Engineer: The target is a glycosyltransferase family 2 protein from Enterobacteriaceae, possibly one domain of it: MKEDVYLSIIIPVYNVIDHLDKCVDSITLQNNELVEAIFVNDGSTDGSDLYLESRCSGKDNIKVINK

The starting antibody Fv, with heavy chain (HC) and light chain (LC) each numbered sequentially, is: VH: QVQLVQSGAEVKKPGASVKVSCKASGYTSTNYFMHWVRQAPGQGLEWMGTIVTDSGYINYAQKFQGRVSMTRDTSTSTVYMELSSLRYEDTAVYYCARIDIVYNPDTKKLTFGSEGYWGQGTLVTVSS VL: QSVLTQPASVSGSPGQSITISCTGTSSEVGGFGYVSWYQQHPGKAPKLMIYEDSKRPSGVSSRFSGSKSGNTASLTISGLQAEDEADYYCFSLGGSSSLVFGGGTKLTVL

Modelled complex:
Amino acid sequence: MKEDVYLSIIIPVYNVIDHLDKCVDSITLQNNELVEAIFVNDGSTDGSDLYLESRCSGKDNIKVINK
Amino acid sequence: QVQLVQSGAEVKKPGASVKVSCKASGYTSTNYFMHWVRQAPGQGLEWMGTIVTDSGYINYAQKFQGRVSMTRDTSTSTVYMELSSLRYEDTAVYYCARIDIVYNPDTKKLTFGSEGYWGQGTLVTVSS
Amino acid sequence: QSVLTQPASVSGSPGQSITISCTGTSSEVGGFGYVSWYQQHPGKAPKLMIYEDSKRPSGVSSRFSGSKSGNTASLTISGLQAEDEADYYCFSLGGSSSLVFGGGTKLTVL
Repeated sequence: MKEDVYLSIIIPVYNVIDHLDKCVDSITLQNNELVEAIFVNDGSTDGSDLYLESRCSGKDNIKVINK
Repeated sequence: QVQLVQSGAEVKKPGASVKVSCKASGYTSTNYFMHWVRQAPGQGLEWMGTIVTDSGYINYAQKFQGRVSMTRDTSTSTVYMELSSLRYEDTAVYYCARIDIVYNPDTKKLTFGSEGYWGQGTLVTVSS
Repeated sequence: QSVLTQPASVSGSPGQSITISCTGTSSEVGGFGYVSWYQQHPGKAPKLMIYEDSKRPSGVSSRFSGSKSGNTASLTISGLQAEDEADYYCFSLGGSSSLVFGGGTKLTVL
């Protein structure tokens, strides 16, 4: 019974729109149910916030927290 | 079938606050981008801010920072916009609009979706 | 702070084609370049006519077309009808993840 053990990756985000596509791709391509990513958006103004809201909505293994 | 129904017109004095509601009716998901847009008499459309109902994301237009507050009640499918410290120039029709922001994985760009639902508008008049 | 520039008014006769321009002064966040167009009749909420520069939502007449060249988007209405008399707004994503409208163009059908 190993379903309760997983890795949480905490990813701070501030004005990193140019890097988010690669980062999210690497997480989604692995499709690993034991791994979750938690993006913590710290008030981005370059579209990083909208990117996360748009691309990561509805994904079980990705969470977005806006500060 | 999807409709956005806003609260009724309001008359306020300078310095007061107003809170406008926008209720989604018909079948909709609980997670969407809701925008508030106002239009002063004889003027154009002016974006005030955006709230995403599930995540709680909020982005206020800089012009309204400190005076605008957007909230939601997911149990009633209702979003609210409150504007404080009202001035005569805040006289306008206030619209809620559901316009989703969509990521296109082919182009690697964000765009607005092919559908948009607008409330009927709420006239707020600020007069002494 | 994005500001989209539109002519204040345009006019045309029934059956003619007219074009409304929209010039942006901001770059897209994450590569945005997409423009939407809204039609608004007096006393009514805006209606989406064009999205993604040139796409029509279901139910919008093919008389409405959109294009973009450089930093200028264009809405073209062919076969003008009296019902096309309205205000038209371009709409885009601006800097600071803000949403921005053009100043609006009043179309008069003579």

Every structure and outcome here comes from computed models of the complex, and nothing is measured.

How does the variant HC Tyr57→Lys / LC Leu93→Gly fare?

Analyst: It ranks worse than the starting sequence. HC Tyr57 normally hydrogen-bonds to target Asp49 and lies against Leu50, Glu53 and Asn66, while LC Leu93 also meets target Leu50. The variant cannot be placed reliably. Lysine suits nearby acids in principle, but losing both a ring and a leucine probably leaves Leu50 poorly covered.

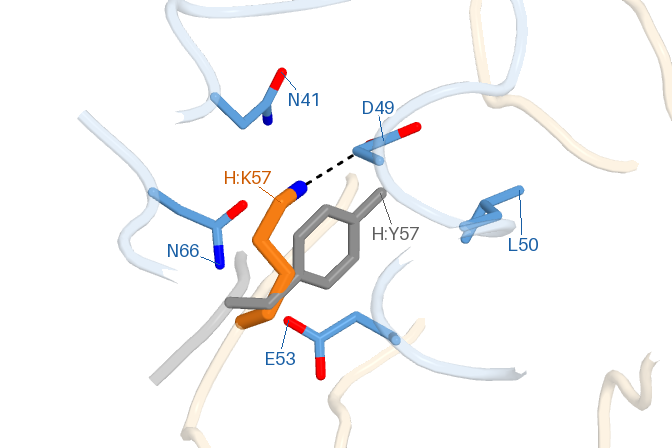
HC Tyr57→Lys near target Asp49, Leu50, Glu53 and Asn66, with the old side chain gray, the new one orange and the target's residues blue. Each close-up shows one of several predicted models, with close polar atoms joined by dashes; the description keeps to bonds found in a majority of the models.

Engineer: What about HC Tyr57→Ile / LC Ser96→Leu?

Analyst: This ranks worse, with no dependable binding mode. Isoleucine is hydrophobic but cannot make the hydrogen bond to target Asp49. LC Ser96 bonds to target Thr45 backbone to backbone, which leucine could in principle preserve, so the tyrosine is the likelier loss.

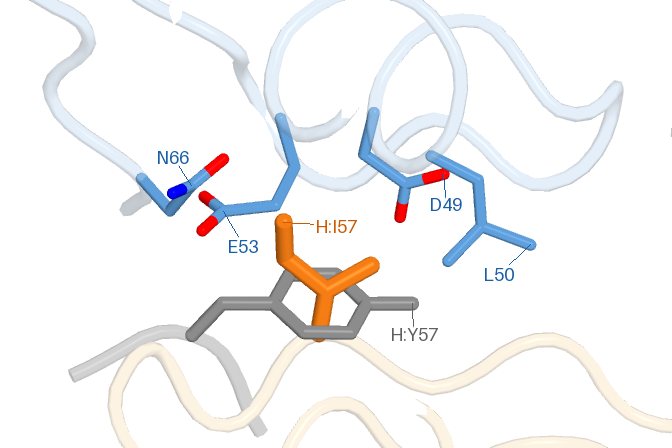
HC Tyr57→Ile beside target Asp49, Leu50, Glu53 and Asn66.

Engineer: And HC Ser55→Lys / HC Tyr57→His / LC Val29→Tyr / LC Ser96→Asn?

Analyst: The combination ranks worse, and its placement is uncertain. It replaces two hydrogen-bonding side chains, HC Ser55 at target Glu53 and HC Tyr57 at Asp49, and histidine may be too short to stand in for tyrosine. LC Val29 has no stable contact to lose. Blame cannot be divided among the mutations.

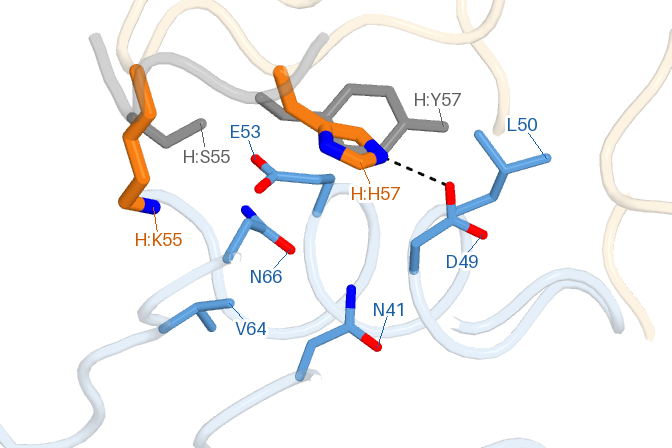
HC Tyr57→His / HC Ser55→Lys around target Asp49, Leu50 and Glu53.

Engineer: What happens with HC Lys108→Tyr / LC Leu93→Trp / LC Ser97→Met?

Analyst: It ranks worse. Tyrosine cannot keep HC Lys108's salt bridge to target Asp21, and methionine lacks the hydroxyl that LC Ser97 offers Asp49. Tryptophan may also crowd target Leu50, though the model is too unsure of the complex to show it.

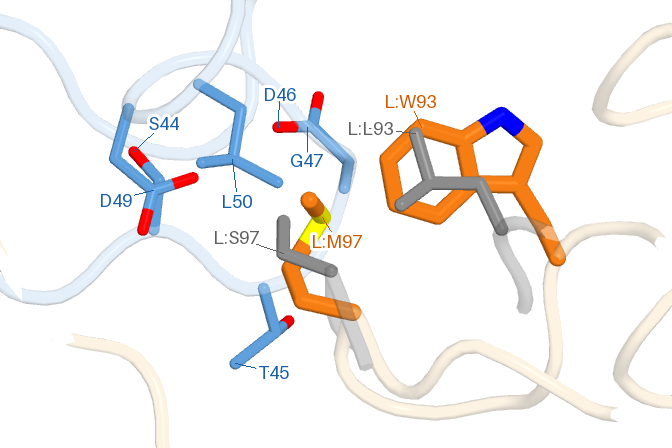
LC Ser97→Met / LC Leu93→Trp near target Gly47, Asp49 and Leu50.

Engineer: How about HC Leu110→Gly / LC Ser96→Pro?

Analyst: That pair ranks worse and finds no convincing fit. Glycine removes the side chain covering target Leu50 and Tyr51. Proline restricts the backbone and has no amide hydrogen, which could disturb LC position 96's bond to target Thr45.

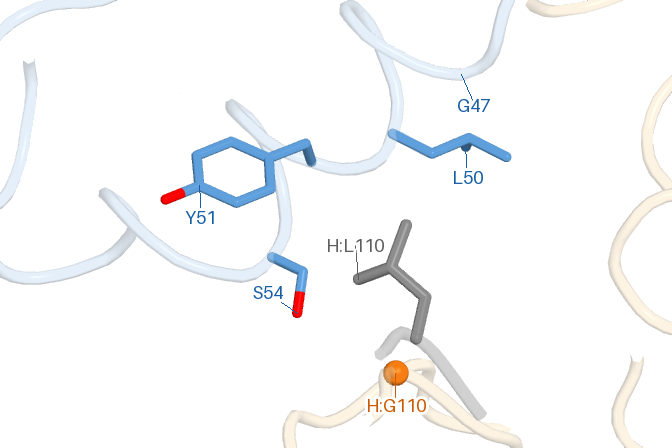
HC Leu110→Gly, overlaid on the parent's pose, near target Leu50 and Tyr51.

Engineer: What does HC Phe33→Trp / HC Val52→Leu / HC Tyr103→Ile / LC Gly95→Tyr do?

Analyst: It ranks better and becomes the parent sequence. HC Trp33 spans target Leu50, Glu53 and Ser54, where phenylalanine reached only Glu53. HC Leu52 and LC Tyr95 turn glancing contacts with target Glu53 and Thr45 into closer ones. HC Ile103 gives up hydrogen bonds to target Asp21 and Ser54 but rests against Tyr51 and Arg55.

Elsewhere, HC Asp54 bonds to target Ser57 and HC Leu110 reaches Ile17, while LC Leu93 eases off Leu50. Fuller coverage of the target's helix plausibly outweighs the losses, but no single mutation can be credited.

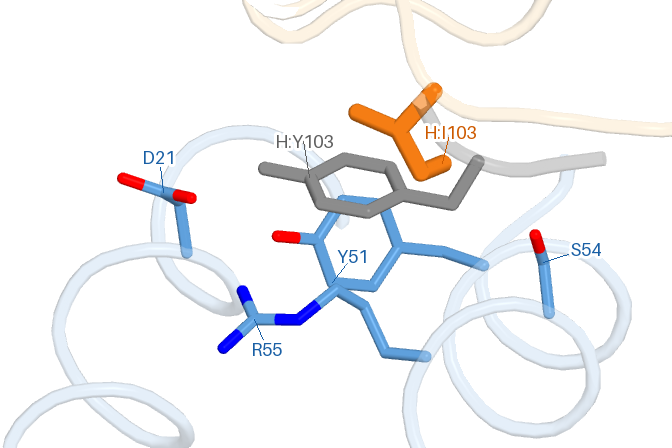
HC Tyr103→Ile among target Asp21, Tyr51, Ser54 and Arg55.

Engineer: From there, what about HC Asp54→Gly / LC Gly31→Phe / LC Ser96→Asn?

Analyst: This ranks better, and all three mutations carry forward. The contacts do not explain why. HC Gly54 loses hydrogen bonds to target Ser57 and the Gly58 backbone, LC Phe31 makes no lasting contact, and LC Asn96 holds target Thr45 just as serine does. Removing a negative charge near an acidic surface might help.

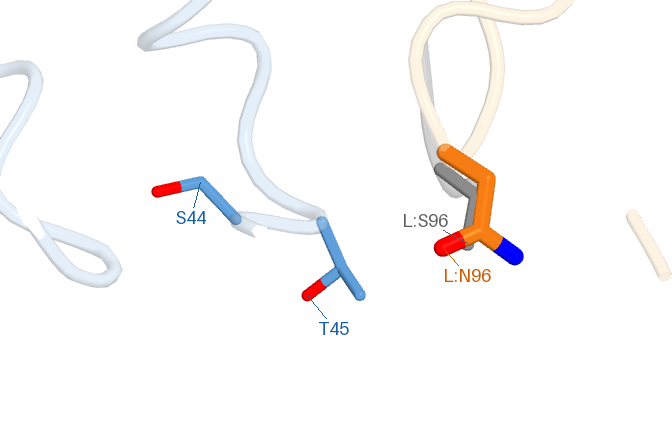
LC Ser96→Asn next to target Ser44 and Thr45.

Engineer: And HC Gly54→Lys / HC Tyr57→Leu?

Analyst: It ranks far worse than the parent sequence, with no trustworthy placement. Lysine adds bulk where glycine only grazes target Ser57, and leucine cannot hydrogen-bond to Asp49. Each replacement of HC Tyr57 so far accompanies a decline, which suggests its ring and hydroxyl matter, although it never changes alone.

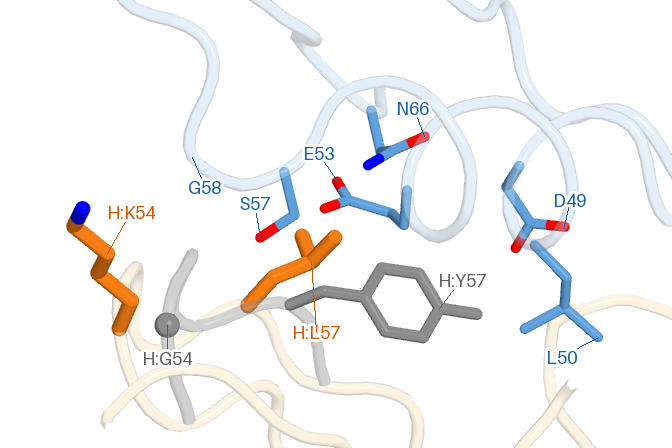
HC Tyr57→Leu / HC Gly54→Lys, overlaid on the parent's pose, near target Asp49, Leu50, Glu53 and Ser57.

Engineer: How does HC Ile103→Thr / LC Leu93→Trp compare?

Analyst: It ranks far worse. HC Thr103 still meets target Tyr51 and Arg55, and LC Trp93 engages Leu50 more than leucine does. HC Lys108 even gains a salt bridge to target Asp25, and LC Ser97 a bond to the Gly47 backbone. However, HC Ile101 loses target Leu50, and HC Leu110 loses Ile17 and Gly47. The new polar contacts apparently cannot make up for loosened hydrophobic packing.

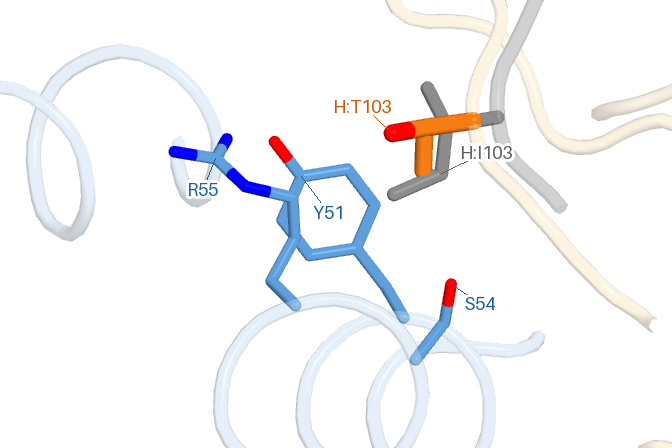
HC Ile103→Thr beside target Tyr51, Ser54 and Arg55.

Engineer: What about HC Leu52→Tyr / HC Leu110→Tyr?

Analyst: This variant ranks far worse, and the model cannot settle on a complex. HC Leu52 sits against target Glu53, and HC Leu110 nestles among Ile17, Gly47, Leu50 and Tyr51. A long, rigid ring may overfill either space.

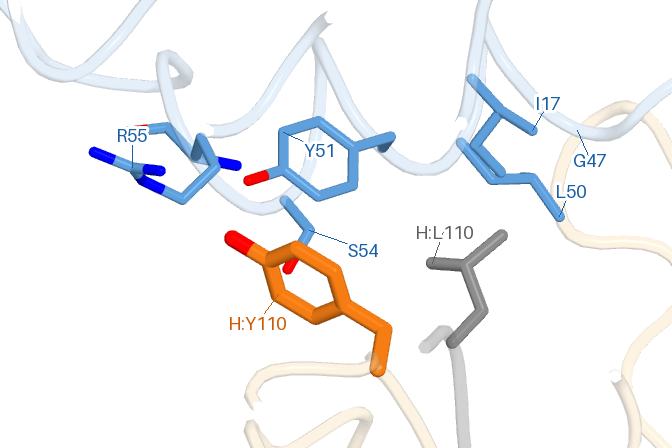
HC Leu110→Tyr, overlaid on the parent's pose, among target Ile17, Gly47, Leu50 and Tyr51.

Engineer: What comes of HC Ser55→Ala / LC Leu93→Phe?

Analyst: It ranks worse. HC Ala55 loses the hydrogen bond to target Glu53 and only brushes that residue and Ser57. LC Phe93 makes closer contact with target Leu50, but either that fails to offset the missing hydroxyl or the ring carries its own cost.

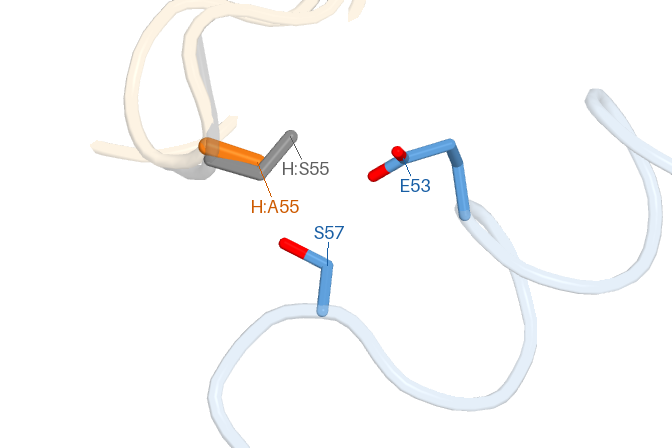
HC Ser55→Ala near target Glu53 and Ser57.

Engineer: And HC Ile101→Asn / HC Val102→Leu?

Analyst: These rank far worse together, leaving the binding mode unresolved. HC Ile101 covers target Leu50 and bonds to Ser54 through its own backbone, whereas HC Val102 just skims Ser54. Putting polar asparagine against a leucine is the likelier problem.

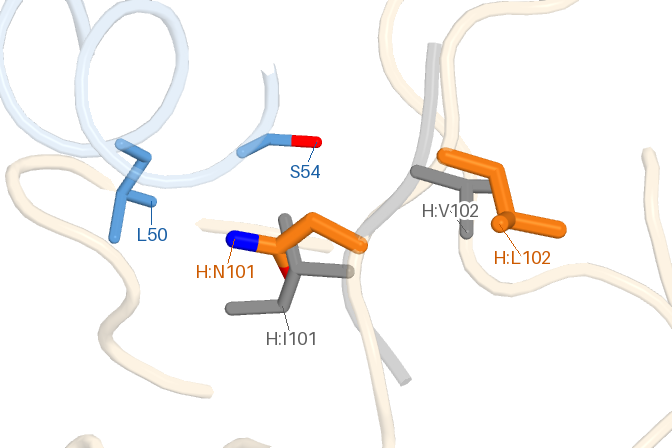
HC Ile101→Asn / HC Val102→Leu, overlaid on the parent's pose, beside target Leu50 and Ser54.

Engineer: How does HC Leu52→Gln / HC Lys108→Tyr do?

Analyst: It ranks far worse. HC Gln52 trades close contact with target Glu53 for a hydrogen bond to Ser57. HC Tyr108 touches target Asp21, as lysine does in the parent sequence, but brings no positive charge. Lost packing, poorer charge matching or both could be responsible.

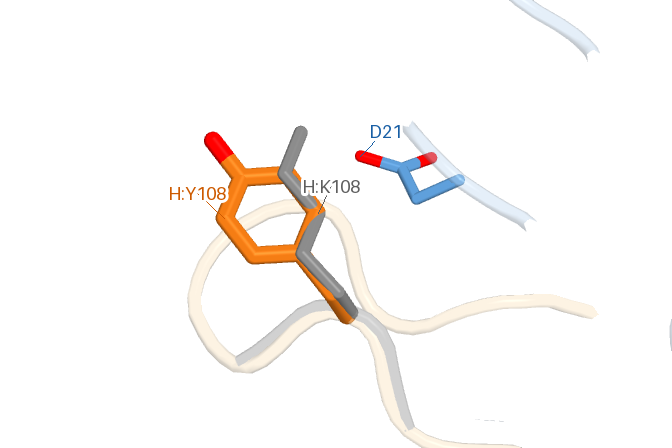
HC Lys108→Tyr next to target Asp21.

Engineer: What happens with HC Ile58→Leu / HC Leu110→Pro?

Analyst: The pair ranks better, giving a new parent sequence. HC position 58 stays clear of the target. HC Pro110 lets go of target Gly47 but keeps Ile17, Leu50 and Tyr51. Meanwhile, HC Lys109 forms a salt bridge with target Asp18, LC Phe31 reaches Asp46, and LC Phe32 meets Ile17. Proline may steady the loop while remaining compact and nonpolar, unlike flexible glycine or bulky tyrosine, though its effect is not isolated.

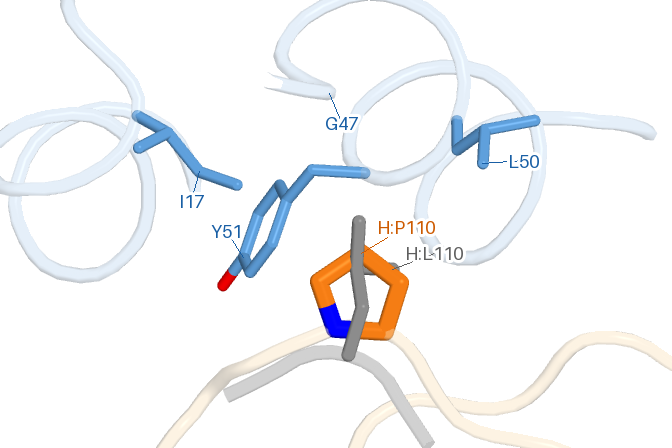
HC Leu110→Pro among target Ile17, Gly47, Leu50 and Tyr51.

Engineer: What about HC Tyr32→Ser / LC Ser98→Thr?

Analyst: It ranks better, so both mutations join the parent sequence. Neither position has a consistent target contact before or after, leaving the gain unexplained. An indirect effect on loop shape is possible.

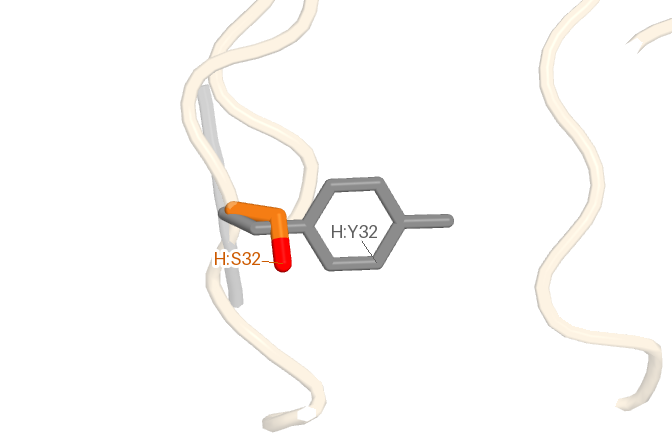
HC Tyr32→Ser, with no target residue close enough to be drawn.

Engineer: And HC Ser55→Thr / LC Leu99→Val?

Analyst: That ranks about level with the parent sequence, which stays unchanged. HC Thr55 preserves the hydrogen bond to target Glu53 and adds contact with Ser57, while LC position 99 remains off the interface. LC Phe32 gains target Asp46, but HC Ile101 loses Leu50. Either small hydroxyl side chain seems acceptable at HC position 55.

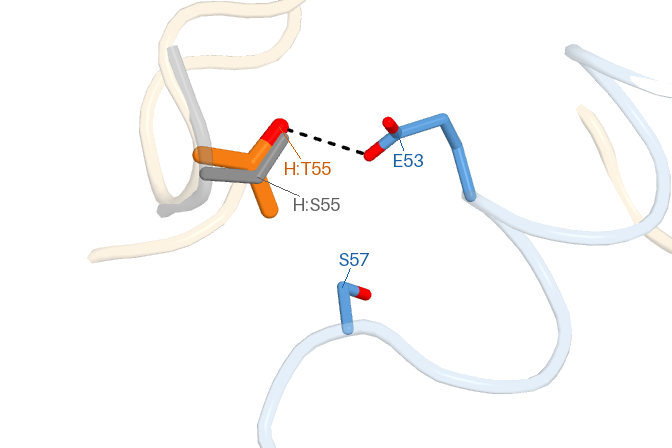
HC Ser55→Thr beside target Glu53 and Ser57.

Engineer: How does LC Phe32→Tyr / LC Leu93→Trp fare?

Analyst: It ranks far worse. LC Tyr32 loses phenylalanine's faint contacts with target Ile17, Asp46 and Gly47, and LC Phe31 comes off Asp46. LC Trp93 meets target Leu50 as leucine does, and HC Tyr57 picks up Asn66. Every variant with an aromatic residue at LC position 93 has declined, so extra bulk there may unsettle neighbouring loops.

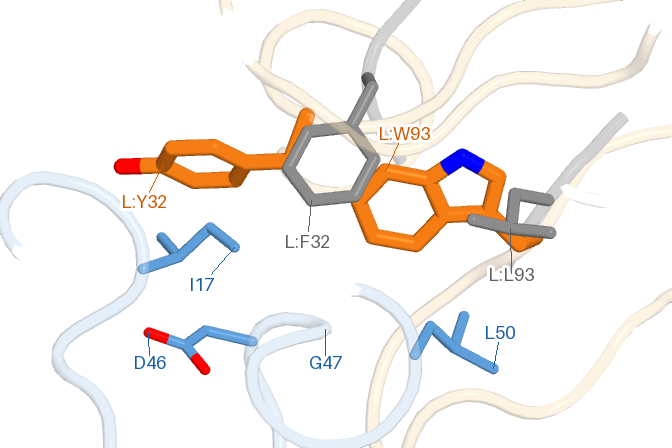
LC Phe32→Tyr / LC Leu93→Trp near target Ile17, Asp46, Gly47 and Leu50.

Engineer: What about HC Leu52→Thr / HC Ser55→Lys / HC Ile101→Trp / LC Phe31→Tyr?

Analyst: The variant ranks far worse and has no reliable docked position. It alters both HC Leu52's packing and HC Ser55's hydrogen bond at target Glu53, along with LC Phe31's contact with Asp46. Tryptophan may also be too large for HC Ile101's place against target Leu50. Any of these could contribute.

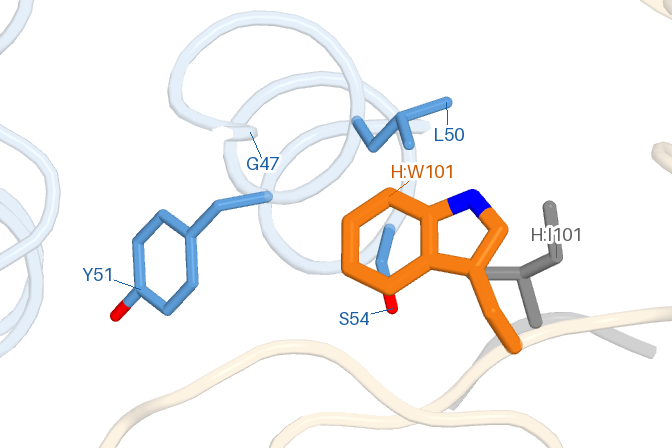
HC Ile101→Trp near target Gly47, Leu50, Tyr51 and Ser54.

Engineer: Which design comes out best overall?

Analyst: It is the parent sequence reached with HC Tyr32→Ser / LC Ser98→Thr, which ranks far better than the start and has a moderately confident predicted interface: VH: QVQLVQSGAEVKKPGASVKVSCKASGYTSTNSWMHWVRQAPGQGLEWMGTILTGSGYLNYAQKFQGRVSMTRDTSTSTVYMELSSLRYEDTAVYYCARIDIVINPDTKKPTFGSEGYWGQGTLVTVSS VL: QSVLTQPASVSGSPGQSITISCTGTSSEVGFFGYVSWYQQHPGKAPKLMIYEDSKRPSGVSSRFSGSKSGNTASLTISGLQAEDEADYYCFSLGYNSTLVFGGGTKLTVL

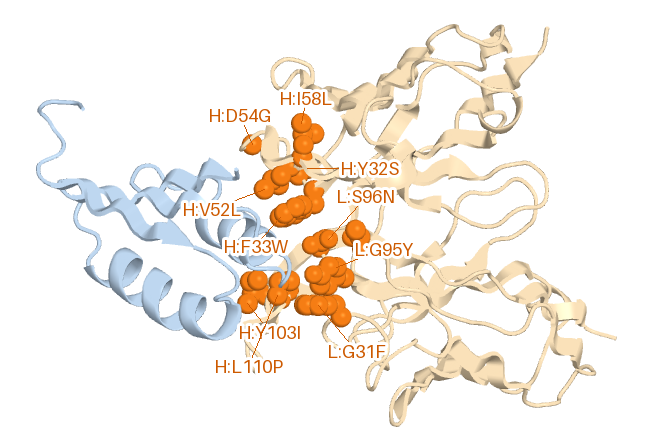
The whole final complex, with the target pale blue, the binder pale orange and side chains that differ from the start as orange spheres.

Engineer: So what does this target want from a binder?

Analyst: The predictions favor snug nonpolar coverage of its helix from Asp49 to Arg55. HC Trp33, Tyr57, Ile101 and Pro110, with LC Leu93, surround target Leu50. HC Ile103 and Pro110 cover target Tyr51, and HC Leu52 rests against Glu53.

Around that core, they favor hydroxyls facing acids: HC Tyr57 and LC Ser97 at target Asp49, and serine or threonine at HC position 55 for Glu53. HC Lys108 and Lys109 supply positive charge near target Asp21 and Asp18. At the edges, HC Asn31 bonds to target Ser57, LC Tyr95 and Asn96 hold Thr45, and LC Phe31 meets Asp46.

The predictions disfavor replacing HC Tyr57, Leu52 or Ile101, removing the hydroxyl at HC position 55 or the charge at 108, and putting glycine or an aromatic ring at LC position 93 or HC position 110. Since mutations always come in groups, these preferences are inferences. Acidic as the surface is, lysines at HC positions 54, 55 and 57 appear only in lower-ranked variants, so fit seems to matter more than simply adding charge.